# Substitutions in a minibinder against a YdhG-like protein

The target is a YdhG-like domain-containing protein from Actinomycetota.

Target sequence: MTDPTDPTAHDVPDDVRAFLDAVEGPTRRRDAQTLLALMRRVTGLPPELHGTIVGFGRYRYEYASGRSGEAPAAAFAPRRANSVVYLMDGTGAHADDLARLGPHRTGTGCLYLTNLAQVDLVVLEKVVADAYAALTAGTYGLRAREGGAAG

Starting binder sequence: MKFKGKEFTKETLKEILKVLKKAIKNPDSVDKEELIDALEALNDYYLQLYNILKTFSKKELKKIKKIAVESKKLGIDIDIFIDIIDDMLE

Co-folded model of the target and the binder:
Amino acid sequence: MTDPTDPTAHDVPDDVRAFLDAVEGPTRRRDAQTLLALMRRVTGLPPELHGTIVGFGRYRYEYASGRSGEAPAAAFAPRRANSVVYLMDGTGAHADDLARLGPHRTGTGCLYLTNLAQVDLVVLEKVVADAYAALTAGTYGLRAREGGAAG
Amino acid sequence: MKFKGKEFTKETLKEILKVLKKAIKNPDSVDKEELIDALEALNDYYLQLYNILKTFSKKELKKIKKIAVESKKLGIDIDIFIDIIDDMLE
């Protein structure tokens, strides 16, 4: 019984488990499990499947227009070419840590990682934790046009 | 507000893409409030986009991706939307 010492295996919803089991490629599958465990540690919450995005928790956001909503406060997606880590407070907020992370690419809210064995997982966990804390501190304006800047 | 409060559907996405395409060709031809509304709608509904986007052919998805990538010229980054399309194309 390879998982009796993994308490997260018992709290993973069936749809999330099925999705992650179907991920092709040993690197992507291994990295997806690493991100699942990492985000469960950071959030203390079970995963939820949103299409092909595995999300954790909720944050409330509000645009300058007054439009508001909720979204996962931490999330990842296993993709063919890389793992995507969603940093909804903006990747620019984490520039110093990302400079120490190891190989990666960024968009405004996406961190792209081809192989977690090539990055500093302590740094990655700090980045996810900082983003989660920022997003869940109160109503967040990240969803404005420029990541909350001036917005 | 054209996109506020509406159920997000395939037709809603097509209307948003028309606004983006027009703004790419001539930014002054699009009301700034309408452009902002379209972009905020994409960011509001990105979790639902997978189910909508999977109803398009790969040929259509490539056209949609081109519009999204060219929208970056407007200073607009919709990288989550592009990420979802790339997953479907590969």
């Amino acid at each position: 019984m390879t998982d009796p010492t993994d308490p997260t295996a018992h709290d993973v919803p069936d749809d999330v488990r099925a999705f992650l089991d179907a991920v092709e490629g040993p690197t992507r599958r291994r990295d997806a499990q690493t991100l699942l465990a990492l985000m469960r540690r950071v959030t203390g919450l079970p995963p939820e499947l949103h299409g092909t995005i595995v999300g954790f928790g909720r944050y409330r956001y509000e645009y300058a227009s007054g439009r508001s909503g909720e979204a996962p406060a931490a999330a990842f997606a296993p993709r063919r070419a890389n793992s995507v880590v969603y940093l909804m407070d903006g990747t620019g907020a984490h520039a110093d840590d990302l400079a120490r992370l190891g190989p990666h690419r960024t968009g405004t809210g996406c961190l792209y990682l081809t192989n977690l064995a090539q990055v500093d997982l302590v740094v990655l966990e700090k980045v996810v934790a900082d983003a989660y804390a920022a997003l869940t501190a109160g109503t967040y304006g990240l969803r404005a046009r420029e990541g909350g800047a001036a917005g | 507000m054209k996109f506020k409060g509406k159920e997000f559907t395939k037709e809603t996405l097509k209307e948003i893409l028309k606004v983006l395409k027009k703004a790419i060709k001539n930014p002054d031809s699009v009301d700034k409030e309408e452009l902002i509304d379209a972009l905020e709608a994409l960011n509001d509904y990105y979790l639902q986009l997978y189910n909508i986007l999977k109803t398009f052919s790969k040929k259509e998805l490539k056209k949609i991706k081109k519009i999204a990538v060219e929208s970056k010229k407007l200073g607009i980054d919709i990288d989550i939307f592009i990420d979802i399309i790339d997953d479907m194309l590969e």

Every structure and outcome below is a computational prediction for the binding interface, not a measurement.

## Step 1

The binder substitutions I36Y+D44Y+D79S rank worse than the starting design, the first baseline. In that design, binder D44 hydrogen-bonds to target Y61 and lies against R67, D79 meets target G107 and bonds to the T108 backbone, and I36 has no consistent partner. The variant cannot be placed reliably, and no single substitution can be blamed.

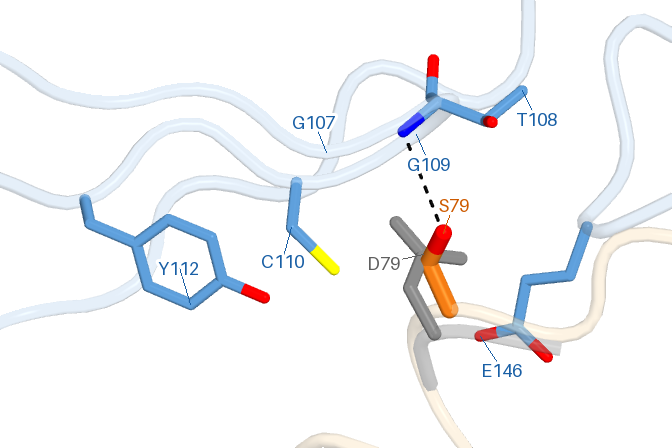
D79S near target G107, T108, G109 and C110, with the old side chain gray, the new one orange and target residues blue. Throughout, dashed lines are the polar contacts of just the one model drawn; the discussion ignores those that don't recur across predictions.

## Step 2

D83R ranks far worse. Binder D83 forms a salt bridge with target R79 and a hydrogen bond with Y86. The variant's placement is uncertain, but an arginine here would plausibly replace attraction to R79 with repulsion.

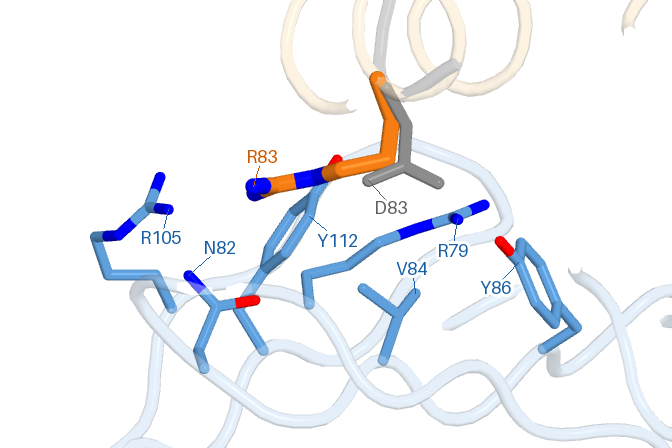
D83R laid onto the earlier design's pose, near target R79, V84, Y86 and Y112.

## Step 3

With M1R+I36R+L89E, the design ranks about the same, and the baseline stays. Binder position 1 gives up its contact with target R67, while positions 36 and 89 engage nothing consistently before or after. Binder D44 gains a hydrogen bond to target Y63. These peripheral changes appear to be tolerated as a group.

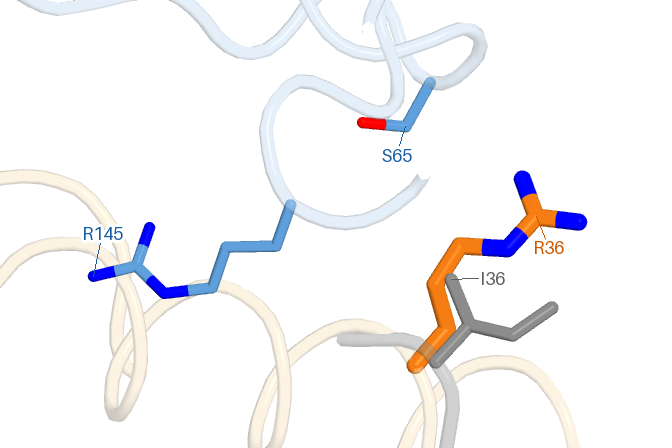
I36R with target S65 and R145.

## Step 4

D83N ranks worse than the baseline. Asparagine keeps roughly the size of aspartate and can still hydrogen-bond, but it cannot form the salt bridge with target R79. The model finds no dependable placement. Together with D83R, this suggests that the negative charge matters at binder position 83.

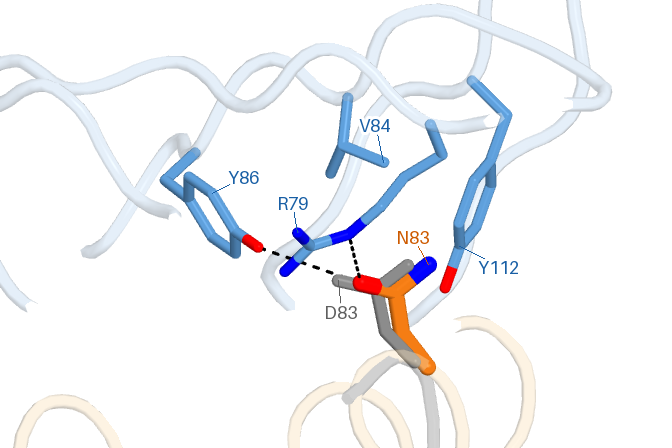
D83N beside target R79, V84, Y86 and Y112.

## Step 5

K4G leaves the ranking essentially unchanged and is not carried forward. Binder K4, in a loop, rests against target R67, whereas glycine only grazes it. The lysine's contact seems to contribute little in this design.

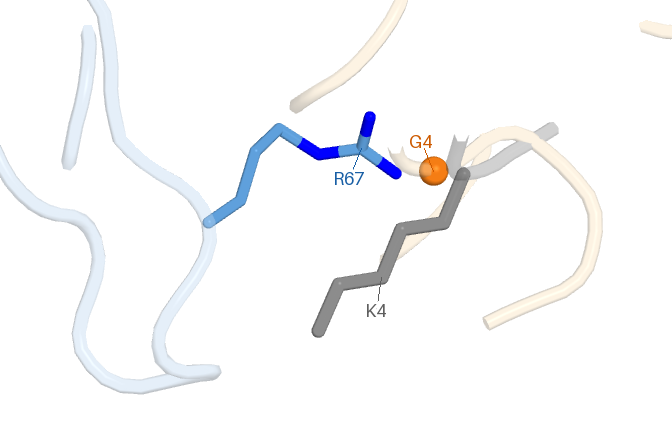
K4G with target R67.

## Step 6

The design ranks worse with D79N. Binder D79 sits against target G107 and hydrogen-bonds to the T108 backbone, and the variant has no trustworthy placement to compare. A carboxylate is a stronger acceptor for backbone NH groups than a neutral amide, which may be why this target loop favors aspartate.

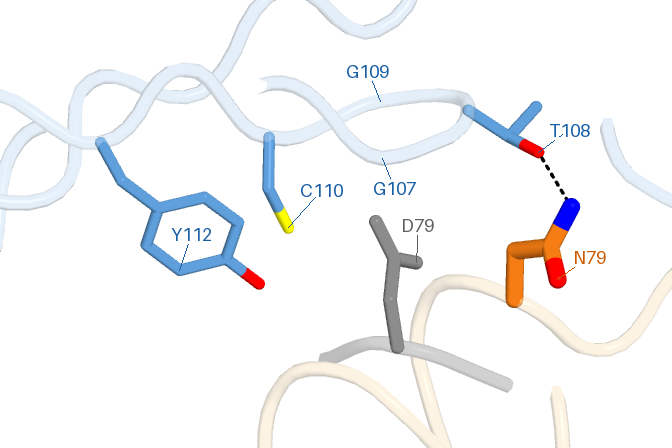
D79N near target G107, T108, G109, C110 and Y112.

## Step 7

Y46W ranks better and becomes the baseline. The tyrosine, in binder helix 3, touches target A71 and R143. Tryptophan keeps these contacts and also reaches target I53, P72 and M88. Its larger ring probably covers a nonpolar patch that tyrosine leaves partly unfilled.

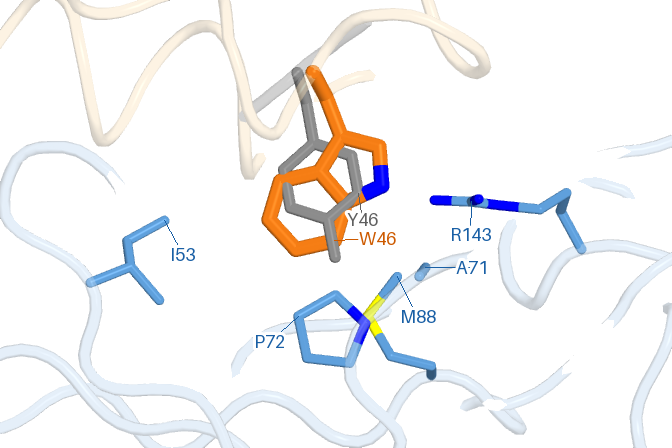
Y46W among target I53, A71, P72, M88 and R143.

## Step 8

A41T+Y45N+L47I ranks better than the Y46W baseline, and all three are carried forward. Binder A41 only brushes target R67, while T41 hydrogen-bonds to it. N45 bonds to target Y61, where Y45 had no regular partner. I47 lies against target H50 and P72, as leucine did.

The binder also moves, bringing W46 against target H50 and D79 against G109. Binder E40 loses its bond to target S65, and D44 loses both its bond to Y61 and its contact with R67. The new polar contacts may help, but the gain belongs to the set as a whole.

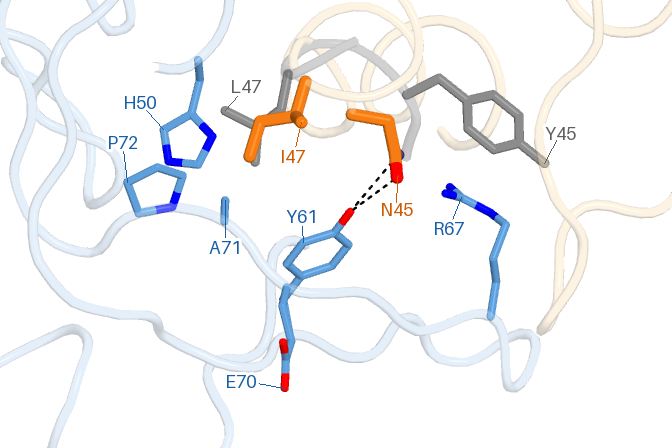
L47I and Y45N with target H50, Y61, R67, A71 and P72.

## Step 9

D44A ranks better and gives the next baseline. By now, binder D44 leans on target Y61 and hydrogen-bonds to Y63, and alanine keeps only the Y61 contact. Elsewhere, binder E34 gains a salt bridge to target R67, and E40 meets R143 and pairs with its charge. A small nonpolar side chain may sit against the aromatic ring more easily than a carboxylate, which is costly to shield from water, letting the other acids of helix 2 settle against the arginines.

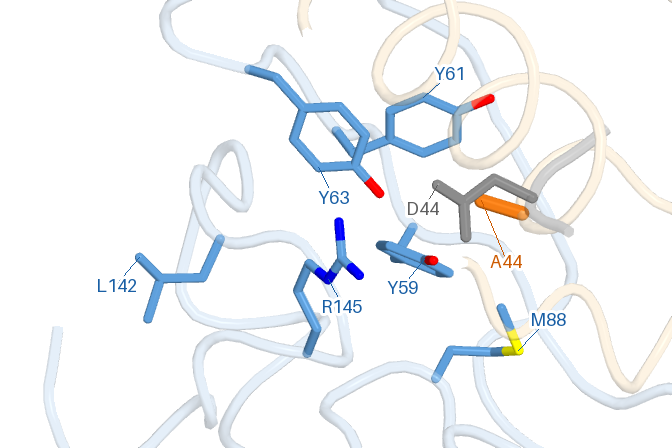
D44A near target Y59, Y61, Y63, M88 and R145.

## Step 10

Against the D44A baseline, I80L ranks far worse. Both side chains touch target Y86 and M88, yet the binder shifts. Binder E40 picks up target Y63 and S65, while E34 loses its salt bridge to R67 and D37 loses its links to S65 and R143. The local contacts do not explain the drop, though isoleucine's branching may help set the binder's angle.

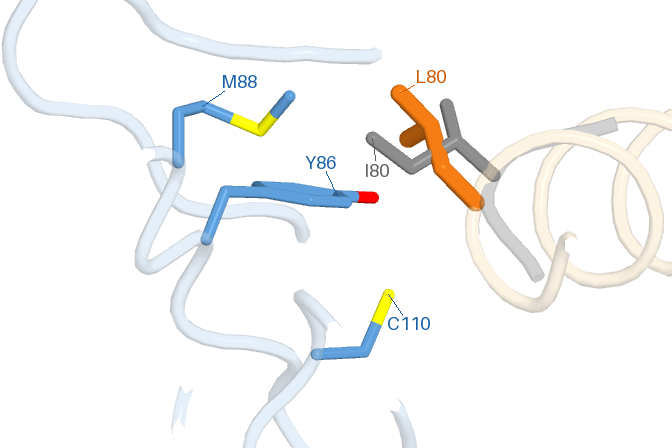
I80L with target Y86, M88 and C110.

## Step 11

K4Y+A44D+I80L also ranks far worse. In the baseline, binder K4 skims target S65 and R67, A44 touches Y61, and I80 touches Y86 and M88. The variant docks differently, and none of the new side chains holds a contact. Reversing D44A and repeating I80L are both plausible contributors, but their shares cannot be separated.

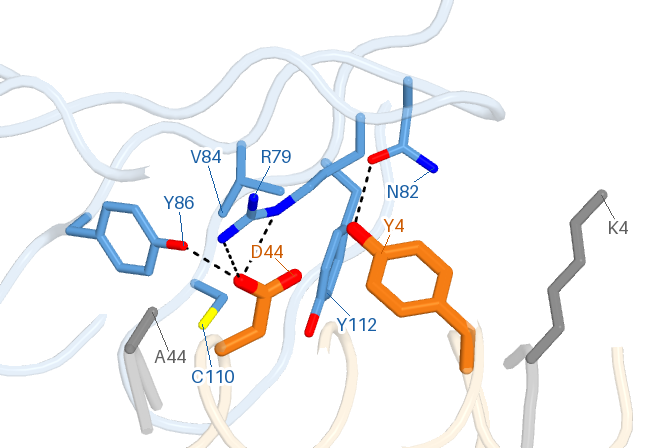
A44D and K4Y, with the old binder laid onto the new pose, and target R79, V84, Y86 and Y112.

## Step 12

M88S in the binder ranks far worse. Neither side chain engages the target consistently, so direct contacts offer no explanation. The binder moves: E34 loses target R67 and D37 loses S65 and R67, while E40 takes up Y63, S65 and R67. Methionine might support the binder's own core or helix 5, although that is conjecture.

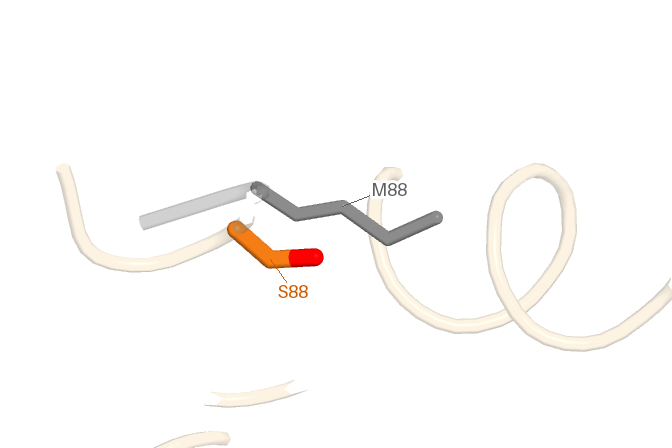
Binder M88S, with no target residue near enough to draw.

## Step 13

On its own, K4Y ranks far worse than the baseline. Tyrosine lies against target R67, which lysine only skims, and the binder is displaced. Binder E40 gains target Y63 and the A44 backbone bonds to Y61, but E34 loses R67 and D37 loses S65 and R67. Since glycine was tolerated here in the starting design, the likelier problem is a bulky ring competing with the acids for R67.

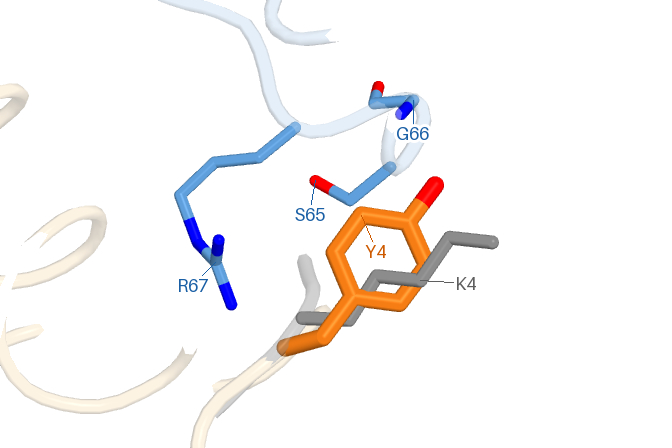
K4Y beside target S65, G66 and R67.

## Step 14

With D79P, the design ranks far worse. Binder D79 now hydrogen-bonds to the backbone of target T108, G109 and C110. Proline still touches G107, T108 and C110 but makes none of those bonds. Binder E34 and D37 again lose target R67, despite new contacts from E40, A44 and Y50. As with D79N, the result points to a need for the carboxylate at this loop.

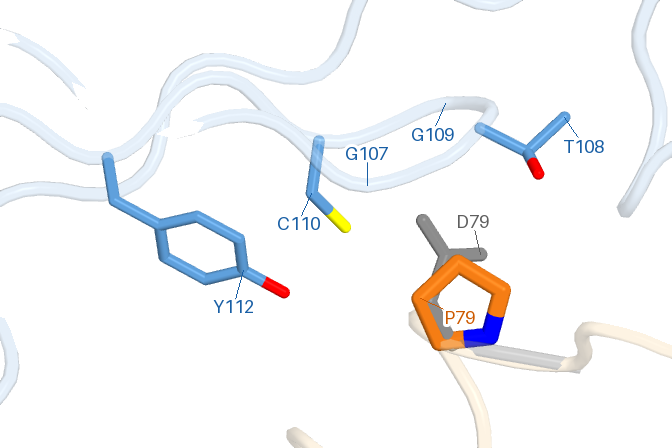
D79P near target G107, T108, G109 and C110.

## Step 15

E34R ranks far worse. The binder's glutamate forms a salt bridge with target R67, while arginine finds no lasting partner and probably is repelled. The binder repositions, and its A44 backbone gains a bond to target Y61, but D37 loses S65 and R143, and E40 loses R145.

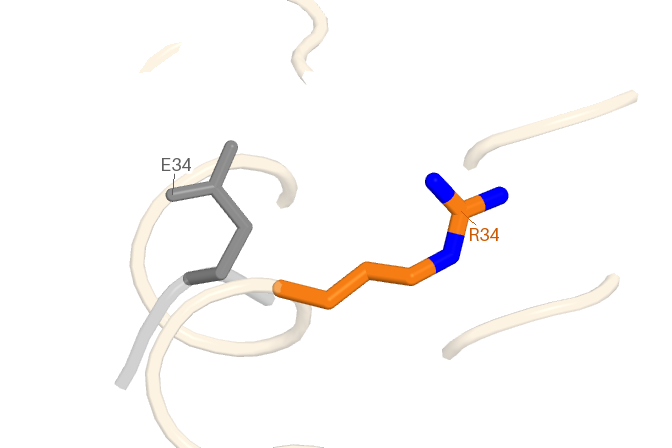
E34R, with the old binder laid onto the new pose and no target residue near enough to draw.

## Step 16

Y50N ranks far worse, so the baseline stands. Binder Y50 rests on target G51, which the shorter asparagine hardly reaches. Glycine leaves its backbone exposed, a surface that a flat ring can plausibly cover well. Binder E34 also loses target R67, and D37 and E40 lose contacts with R143. The E34 salt bridge disappears after several unrelated substitutions, so this network may simply be fragile in the model.

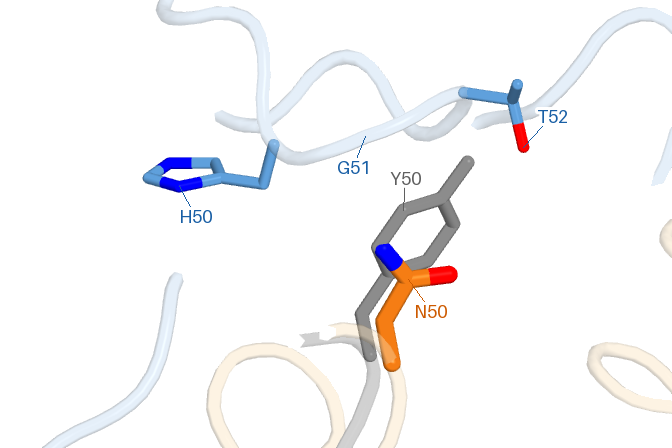
Y50N with target H50, G51 and T52.

## The final design and what the target favors

The best design is the baseline from step 9, carrying A41T+D44A+Y45N+Y46W+L47I. It ranks far better than the start, and its interface is predicted with confidence.

Final binder sequence: MKFKGKEFTKETLKEILKVLKKAIKNPDSVDKEELIDALETLNANWIQLYNILKTFSKKELKKIKKIAVESKKLGIDIDIFIDIIDDMLE

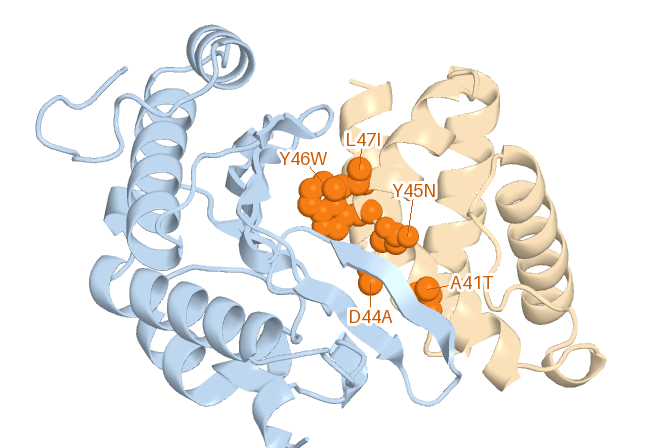
The final complex, with the target pale blue, the binder pale orange and side chains that differ from the start as orange spheres.

The predictions favor acidic side chains facing the target's arginines. On binder helix 2, E34, D37 and E40 share target R67, R143 and R145. At the binder's C-terminal end, D83 and D87 pair with target R79, and E90 with R80. Binder D79 bonds to the target backbone from T108 to C110, with D77 also holding T108. Of these acids, only E34, D79 and D83 are tested by substitution.

Between the charged regions, the predictions favor closely fitted, largely nonpolar side chains: tryptophan at binder 46 over target H50, I53, P72 and M88, alanine at 44 against Y61, tyrosine at 50 over G51, and isoleucine at 80 against Y86 and M88. Binder T41 meets target Y61 and R67, and I47 meets H50 and P72. Both are supported only together with N45, whose bond to target Y61 is not seen in the final model.

The predictions disfavor positive charge at binder 34 or 83, removing the carboxylate at 79 or 83, tyrosine at 4 and asparagine at 50. Even leucine at 80, or serine at 88 away from the target, ranks far worse, so neither a conservative substitution nor a position without contacts can be assumed safe.